# An antibody Fv against a Bacteroidales DUF5640 protein

The starting design was an antibody Fv that sat across the strands and adjoining loops of its target, a DUF5640 domain-containing protein from Bacteroidales.

Target sequence: MSAVKKFGFLFLLTATMLAIPGCNKEENIVGTWSGYDPIEEISYTYTFNADGSYTLTGTEKGYNGNDGSVEFARFSEFGNYTFSKESSYLTMTGEKGVEVYKATISDKTLILSGIDVFITLTKQ

Starting design: VH: EVQLVESGGGLVQPGGSLRLSCAASGFTDDNYVLHWVRQAPGKGLEWVASILGDIGLTSYADSVKGRFTISADTSKNTAYLQMNSLRAEDTAVYYCARPEISPDEGYPVSRYNGFHYWGQGTLVTVSS VL: DIQMTQSPSSLSASVGDRVTITCRASQSGSVSVAWYQQKPGKAPKLLIYSRTILQSGVPSRFSGSRSGTDFTLTISSLQPEDFATYYCQQSRRLPWTFGQGTKVEIK

Predicted complex (target, then binder):
């Protein structure tokens, strides 16, 4: 048995990632942000991590289709995000697909704007 | 005095093109969401397209995808609907509409409150 | 997509009658509804949003309610100016969908 082993020694073409000056100067979306919509009775907790991952957890009001009773359901989502202050685009890629929002940060307030959502969040 | 005014409707042959405009005035908020809704003669309301104008985020009804393009010029407070490859079933009054951002700053706000403002409509007729 | 099935398609009523119009959502989850009034030749007018909240300037005889997947618009005492076509709209998430409409006519 003659296996020419490439000696586990892959030439890993490591592109040295140069830190782009100014990208770390964007408003810091990193952190945990929460909000509550008392009209729709929905709670939201977003966590944006420095490694580019995010989580979303919350509760929302639902109704049992059989008897019409009110049920509060927990929801969660996780994935990866990108954010650019120049465009104000927050792109979140989760298990249900890609979502894009306009995200604006002022002090401890984060506003997420989409066509079908406008969410005001406070940093925890 | 909030106002939405559509223009650009008219008679066009099948396969033709038409561009509608929706001019907004009197708005003092940063709400750049705008919808197009159409109503065929004697029929109900049908959502067509939506845009978040300041970042150009768009969504389309399946019946118009690939044929219609919504766009906006936020410096002119105007949205547009470019309609290509028009068909007889596109004959309708076209309304632009806009949600209200909730006035209560103490709460998270949702744009899924419905369409608070509507223009008068502009008629598009697609006929041989 | 959340479909809205509106009923009845038309009804006849007299001034002073209590009128109810129902929309059923195709899904039992989180759903929000807006209601519109439309008179011939006019744009729709928002009456109720977020299921039950009365739009500013709309008379208190209009109300909205929910039971399960059924959403109801009620006019407690019909007035002459209420003869119109009424639409429900699923207003929670894209795509926006409307009920087929209910024409309220003079009996």
């Amino acid at each position: 048995m003659s296996a020419v082993k490439k000696f586990g020694f892959l030439f890993l073409l490591t592109a040295t990632m140069l830190a782009i000056p100014g990208c770390n100067k964007e408003e810091n979306i990193v952190g945990t942000w929460s909000g509550y919509d008392p009209i729709e009775e929905i709670s939201y907790t977003y966590t944006f991590n420095a490694d580019g991952s995010y989580t979303l957890t919350g509760t929302e009001k639902g109704y049992n289709g059989n008897d019409g009773s009110v049920e509060f359901a927990r929801f969660s989502e996780f994935g990866n995000y990108t954010f650019s202050k120049e465009s104000s685009y927050l792109t979140m890629t989760g298990e249900k697909g890609v979502e894009v929002y306009k995200a604006t940060i002022s002090d401890k307030t984060l506003i997420l704007s989409g066509i079908d959502v406008f969410i005001t969040l406070t940093k925890q | 005095e909030v106002q939405l005014v559509e223009s650009g409707g008219g008679l066009v042959q099948p396969g033709g093109s038409l561009r509608l405009s929706c001019a907004a005035s009197g708005f003092t908020d940063d709400n750049y969401v705008l919808h197009w809704v159409r109503q065929a003669p004697g029929k109900g309301l049908e959502w067509v397209a939506s845009i978040l104008g300041d970042i150009g985020l768009t969504s389309y009804a399946d019946s118009v995808k690939g044929r219609f393009t919504i766009s906006a010029d936020t410096s002119k407070n105007t949205a547009y609907l470019q309609m290509n490859s028009l068909r007889a079933e596109d004959t309708a009054v076209y309304y632009c509409a806009r949600p209200e951002i909730s006035p209560d700053e103490g709460y998270p706000v949702s744009r899924y409150n419905g369409f608070h403002y509507w223009g008068q409509g502009t008629l598009v007729t697609v006929s041989s | 997509d959340i479909q809205m099935t509106q009923s009845p398609s038309s009804l006849s009523a007299s001034v002073g009658d209590r009128v109810t119009i129902t929309c059923r959502a195709s899904q039992s989850g989180s759903v929000s509804v807006a209601w519109y009034q439309q008179k011939p030749g006019k744009a729709p007018k928002l009456l109720i949003y977020s299921r039950t909240i009365l739009q500013s300037g709309v008379p208190s005889r209009f109300s909205g309610s929910r039971s399960g997947t059924d959403f109801t618009l009620t006019i407690s005492s019909l007035q002459p100016e209420d003869f119109a076509t009424y639409y429900c709209q699923q207003s929670r998430r894209l795509p926006w969908t409307f009920g087929q409409g209910t024409k309220v006519e003079i009996k």

Binder residues carry H: for the heavy chain or L: for the light chain, and target residues have no prefix. Numbering runs sequentially along each chain and follows no antibody scheme.

CDR-H2 lay against Tyr89, Val100, Gly114 and Ile115, with a salt bridge from H:Asp54 to Lys102. CDR-H3 covered Gly35 to Asp37 and Asp116 to Phe118. The light chain paired arginines with Glu40 and Glu60, while L:Leu94 and L:Trp96 rested on Asp116.

All structures were predicted, and every effect came from comparing modelled interfaces, with nothing measured. Each variant was built on the baseline, the best design up to that point.

## The heavy-chain loops

The first variant combined H:isoleucine 55 to leucine, H:tyrosine 107 to leucine and H:serine 110 to glutamate, and was predicted to bind far worse. H:Ile55 had lain against Tyr89 and Lys102, while the other two only grazed the target. A glutamate near Asp37 may have been repelled, but the variant could not be placed reliably, so the cause stayed open.

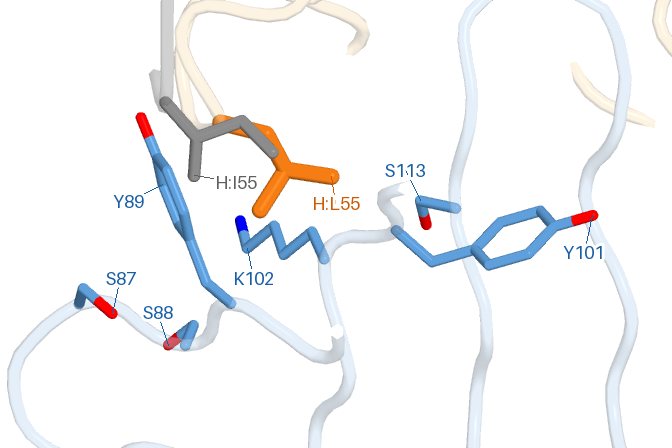
H:isoleucine 55 to leucine, overlaid on the earlier pose near Tyr89 and Lys102, with the old side chain gray, the new one orange and target residues blue. The close-ups each come from a single predicted structure, whose polar contacts are dashed; some don't hold up in repeat predictions, and the text doesn't count them.

H:leucine 57 to lysine, H:threonine 58 to proline and H:valine 109 to isoleucine together came out about level with the baseline. The lysine gave up most of leucine's hydrophobic contact with Val100 and Ile115, and position 109 moved from Phe118 to Asp37 and Ile119. As the pose shifted, H:Asp30 took over the salt bridge to Lys102, so gains may have offset losses.

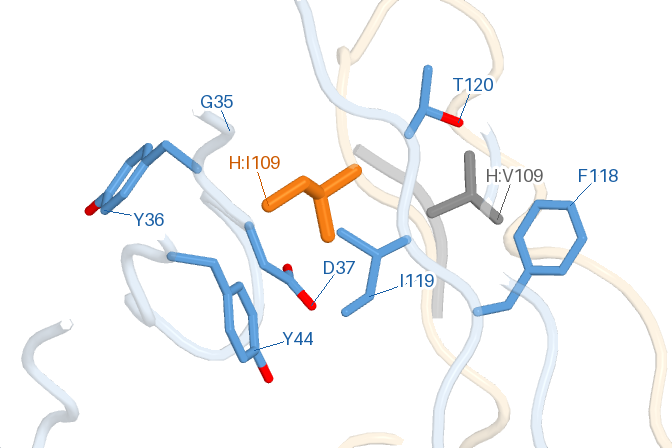
H:valine 109 to isoleucine, with Asp37, Phe118 and Ile119.

Pairing H:isoleucine 51 to tyrosine with H:valine 109 to threonine was predicted to impair binding. Position 51 lost its light touch on Ile115, and the threonine met Ile39 where valine had met Phe118. The Fv adopted a different pose, perhaps because the bulky tyrosine or the more polar threonine reshaped a loop.

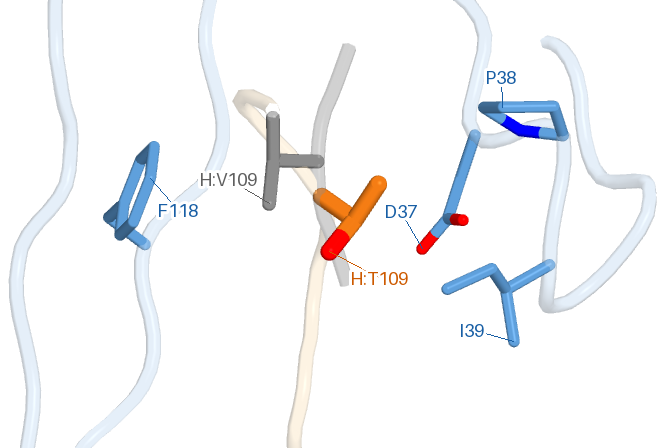
H:valine 109 to threonine, with Ile39 and Phe118.

## Around Ile115 and Asp116

With H:leucine 52 to phenylalanine and L:leucine 94 to arginine, the design came out ahead in the prediction and became the baseline. H:Leu52 had rested on Gly114, whereas the broader ring spread over Lys102, Ser113, Gly114 and Ile115. L:Arg94 kept the backbone hydrogen bond to Asp116 and traded packing on Ile115 for salt bridges with Glu99 and Asp116. Both changes looked chemically apt, since glycine leaves room for a ring and arginine complements carboxylates, but neither was tested alone.

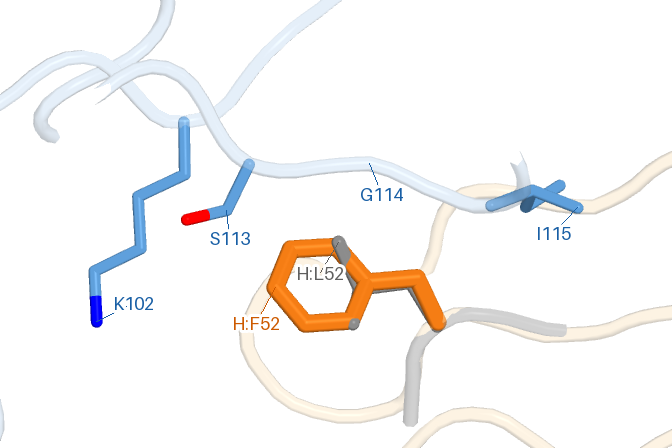
H:leucine 52 to phenylalanine, overlaid on the new pose with Lys102, Ser113, Gly114 and Ile115.

H:phenylalanine 52 to tyrosine plus H:isoleucine 101 to valine gave a poorer predicted binder. Tyrosine kept the ring's contacts and added a hydrogen bond to Ser113, while the shorter valine hardly reached Phe118. Either the lost packing or the cost of taking a hydroxyl out of water could have outweighed the new bond.

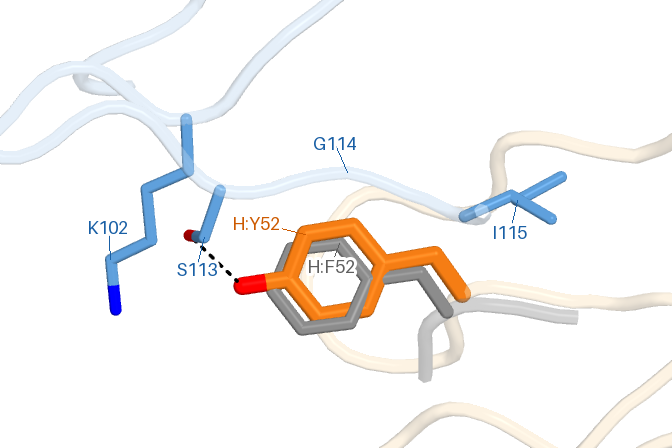
H:phenylalanine 52 to tyrosine, beside Lys102 and Ser113 to Ile115.

## The rim of the interface

Changing H:aspartate 104 to alanine and H:glutamate 105 to serine left predicted binding essentially unchanged. Neither position held a stable target contact before or after, which probably explained why both charges were dispensable.

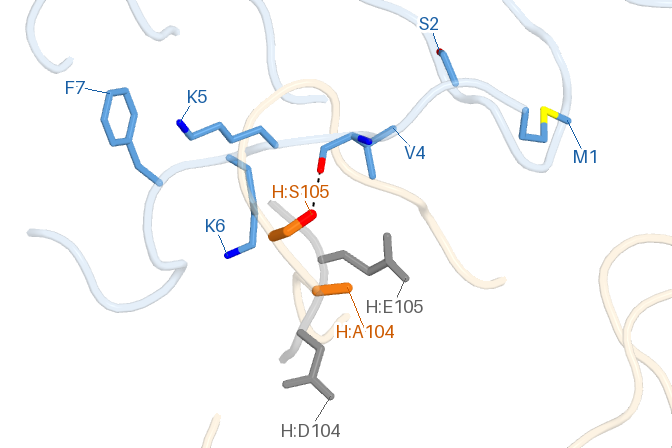
H:aspartate 104 to alanine and H:glutamate 105 to serine, with N-terminal target residues including Lys5 and Lys6.

A variant carrying H:aspartate 54 to proline, L:serine 30 to glycine and L:arginine 93 to lysine also roughly matched the baseline. It lost the salt bridge from position 54 to Lys102 and the serine's hydrogen bond to Glu60, while position 93 still only brushed Asp116. Those polar bonds may have been worth little, as is common where water competes for the same groups.

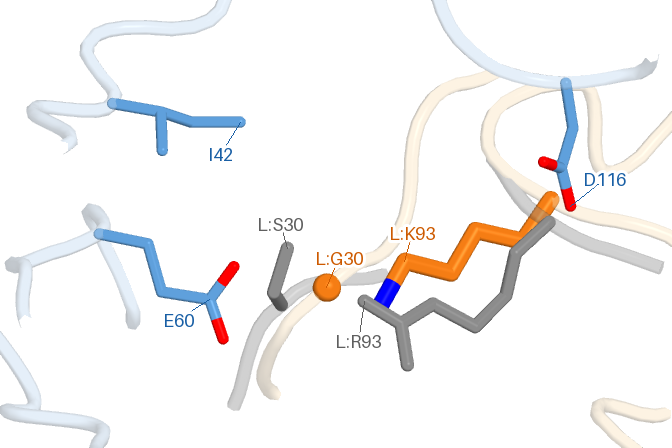
L:serine 30 to glycine and L:arginine 93 to lysine, with Ile42, Glu60 and Asp116.

H:asparagine 31 to isoleucine with H:proline 108 to glycine made no clear difference to the prediction. Removing the proline ring cost packing against Gly35, Tyr36 and Thr120. New hydrophobic contacts, H:Ile31 with Phe118 and H:Val109 with Ile119, plausibly compensated.

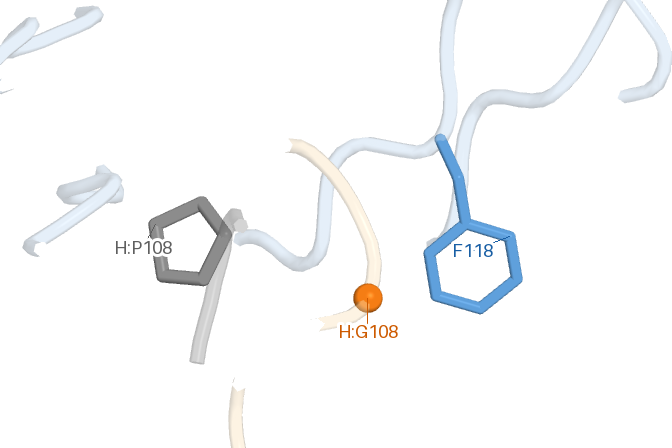
H:proline 108 to glycine, overlaid on the new pose near Phe118.

The combination of H:aspartate 29 to methionine, H:serine 59 to phenylalanine and H:valine 109 to arginine came out far behind in the prediction. H:Val109 had sat against Pro38 and H:Ser59 had skimmed Ile115, while H:Asp29 had no regular partner. Much larger side chains may have crowded the interface, but no dependable pose emerged to show this.

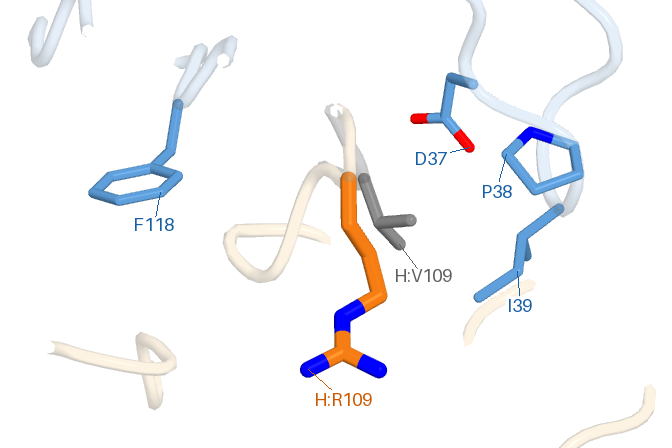
H:valine 109 to arginine, with Asp37, Pro38, Ile39 and Phe118.

H:aspartate 30 to asparagine and H:aspartate 54 to tryptophan were together predicted to impair binding severely. The pose was again uncertain. Losing the Lys102 salt bridge seemed an insufficient reason, because proline at 54 had been tolerated. Tryptophan's bulk was a likelier cause, though a role for position 30, which had lacked a lasting contact, could not be excluded.

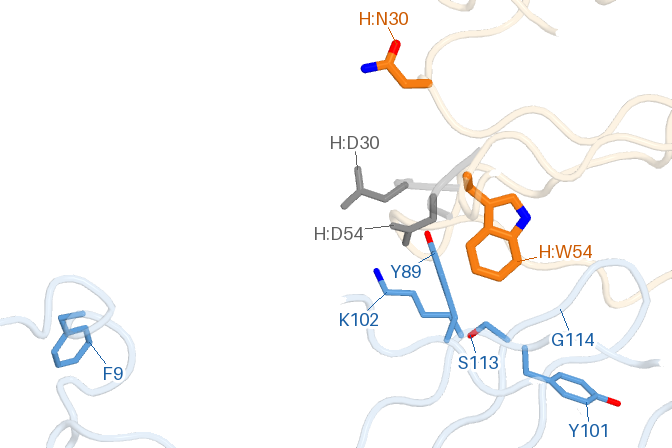
H:aspartate 54 to tryptophan and H:aspartate 30 to asparagine, with Tyr89, Tyr101 and Lys102.

## CDR-H3 near Phe118 and CDR-L1 near Glu60

After H:aspartate 29 to glutamate and H:tyrosine 112 to glycine, predicted binding stayed about the same. Position 29 remained out of contact, but the tyrosine had covered Asp116 to Phe118 and hydrogen-bonded to the Val117 backbone. In the shifted pose, H:Asn31 and H:Ser110 settled onto Phe118, possibly making up for the missing ring.

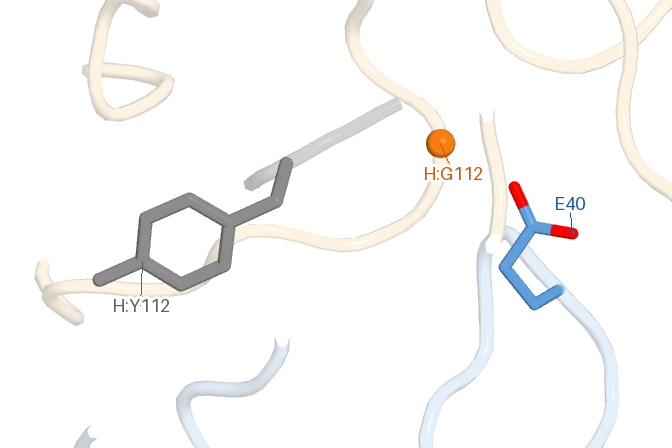
H:tyrosine 112 to glycine, overlaid on the new pose near Glu40.

H:valine 109 to leucine with H:tyrosine 112 to arginine was likewise about neutral. The arginine found no consistent partner, while position 109 moved from Pro38 to Phe118. Once more, another residue met Phe118 as the tyrosine left, suggesting that this patch could be covered in several ways.

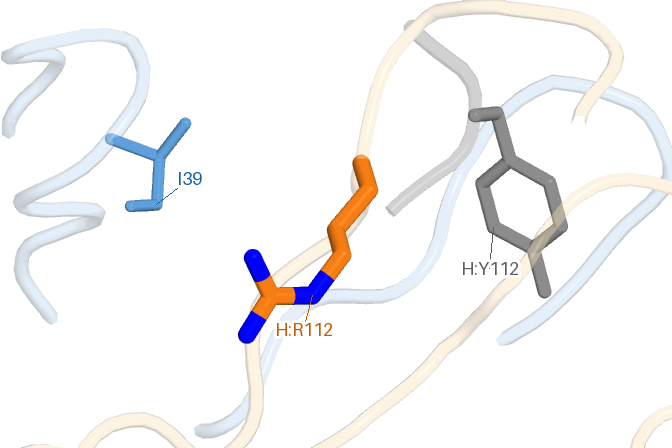
H:tyrosine 112 to arginine, overlaid on the new pose near Ile39.

Introducing H:proline 103 to tyrosine and L:glycine 29 to tyrosine produced a better predicted binder, and both mutations were carried forward. The rings made only glancing contact, H:Tyr103 with Phe118 and L:Tyr29 with Glu60. However, the pose shifted so that H:Tyr107 met Thr120, while H:Pro108 lay on Phe118 and formed a main-chain hydrogen bond with Thr120. The benefit may have been indirect, since replacing proline or glycine alters the shapes a loop can take.

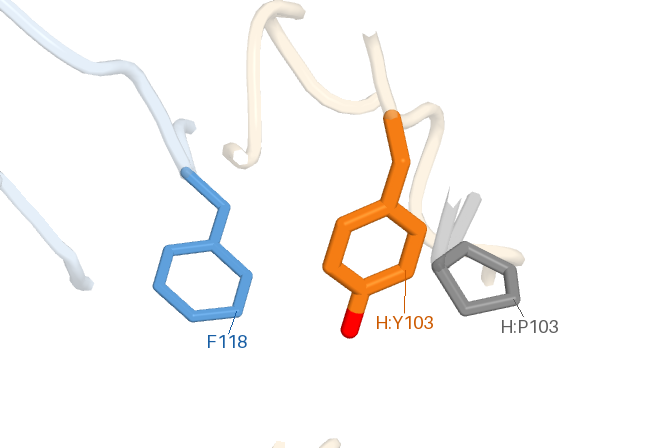
H:proline 103 to tyrosine, overlaid on the new pose near Phe118.

Against this baseline, H:aspartate 54 to alanine with H:tyrosine 107 to tryptophan was predicted to bind worse. Alanine could not pair with Lys102, tryptophan failed to keep the contact with Thr120, and CDR-H3 lost main-chain hydrogen bonds to Phe118 and Thr120. Because the salt bridge had been expendable earlier, the loosened CDR-H3 was the more plausible cause.

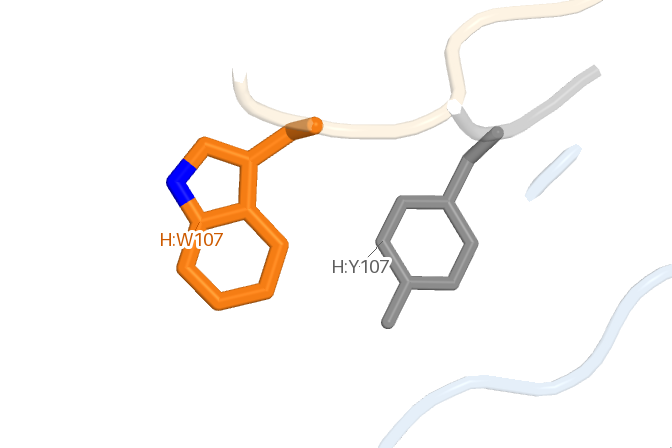
H:tyrosine 107 to tryptophan, overlaid on the new pose, with no target residue near enough to draw.

H:asparagine 31 to isoleucine, H:valine 109 to glutamine and H:serine 110 to tyrosine were jointly predicted to improve binding, and all three entered the baseline. Positions 109 and 110 gave up main-chain bonds to Phe118 and contacts with Asp37 to Ile39. Instead, the glutamine hydrogen-bonded to the Tyr36 backbone and the tyrosine lay against Phe118, a natural aromatic partner. H:Ile31 made no persistent contact. Elsewhere, H:Phe52 reached Tyr89 and Val100 as the Lys102 salt bridge disappeared, so better packing across both loops may have produced the gain.

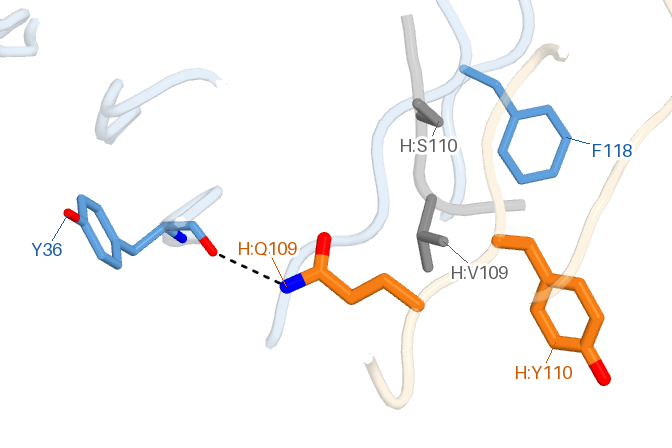
H:serine 110 to tyrosine and H:valine 109 to glutamine, overlaid on the new pose with Tyr36 and Phe118.

H:aspartate 104 to isoleucine together with L:serine 30 to arginine made a much poorer predicted binder. Position 104 stayed clear of the target, and the arginine replaced serine's hydrogen bonds to Glu60 with salt bridges to Glu60 and Glu77. Meanwhile the pose shifted, and H:Phe52 left Tyr89, Val100 and Tyr101 for Lys102. Accommodating the long arginine may have cost packing across the interface, although the isoleucine could also have altered CDR-H3.

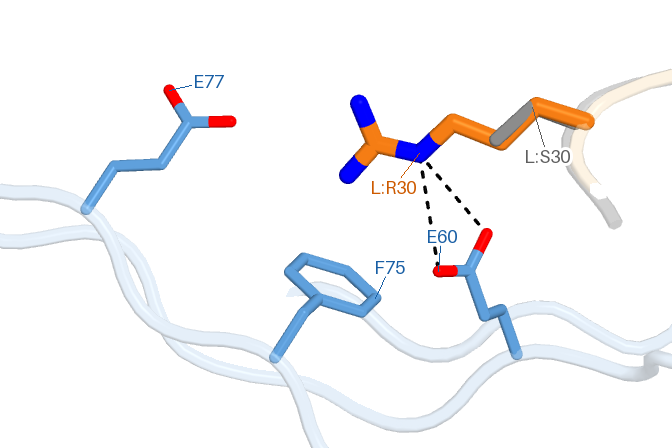
L:serine 30 to arginine, with Glu60, Phe75 and Glu77.

## The whole interface

The best design carried H:Ile31, H:Phe52, H:Tyr103, H:Gln109, H:Tyr110, L:Tyr29 and L:Arg94. It was predicted to bind far better than the start, with a confidently modelled interface.

Best design: VH: EVQLVESGGGLVQPGGSLRLSCAASGFTDDIYVLHWVRQAPGKGLEWVASIFGDIGLTSYADSVKGRFTISADTSKNTAYLQMNSLRAEDTAVYYCARPEISYDEGYPQYRYNGFHYWGQGTLVTVSS VL: DIQMTQSPSSLSASVGDRVTITCRASQSYSVSVAWYQQKPGKAPKLLIYSRTILQSGVPSRFSGSRSGTDFTLTISSLQPEDFATYYCQQSRRRPWTFGQGTKVEIK

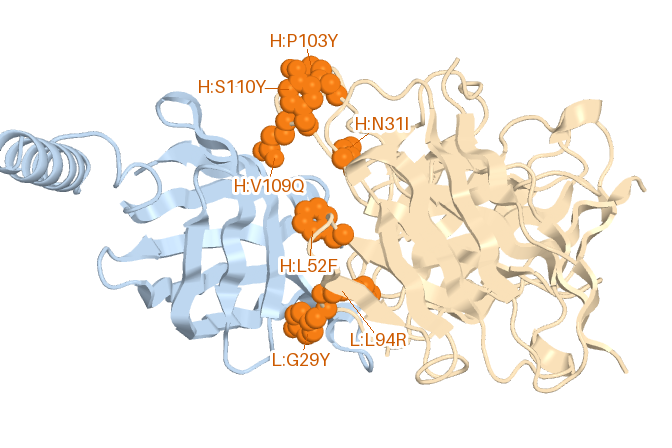
The whole final complex, with the target pale blue, the binder pale orange and side chains that differ from the start as orange spheres.

Because mutations always came in groups, the preferences at single positions remained inferences. On the heavy chain, the predictions favored hydrophobic cover for Tyr89, Val100 and Ile115, supplied by phenylalanine at H:52 alongside H:Ile55 and H:Leu57. They also favored covering Phe118 with H:Ile101 and an aromatic ring at H:110, beside a hydrogen-bonding glutamine at H:109. H:Tyr112 and the H:Asp54 salt bridge were replaceable in the backgrounds tested.

On the light chain, the favored design met the target's acidic residues with arginines: L:Arg94 at Glu99 and Asp116, and the unvaried L:Arg51, L:Arg66 and L:Arg92 around Glu40, Glu41 and Glu60. L:Tyr29 ended up lying along Glu60 to Gly62, next to a small residue at L:30.

The predictions most strongly disfavored combinations containing tryptophan at H:54, glutamate at H:110, phenylalanine at H:59 with arginine at H:109, or arginine at L:30. Overall, they favored keeping the heavy chain's packing intact over adding a hydrogen bond or salt bridge at its expense.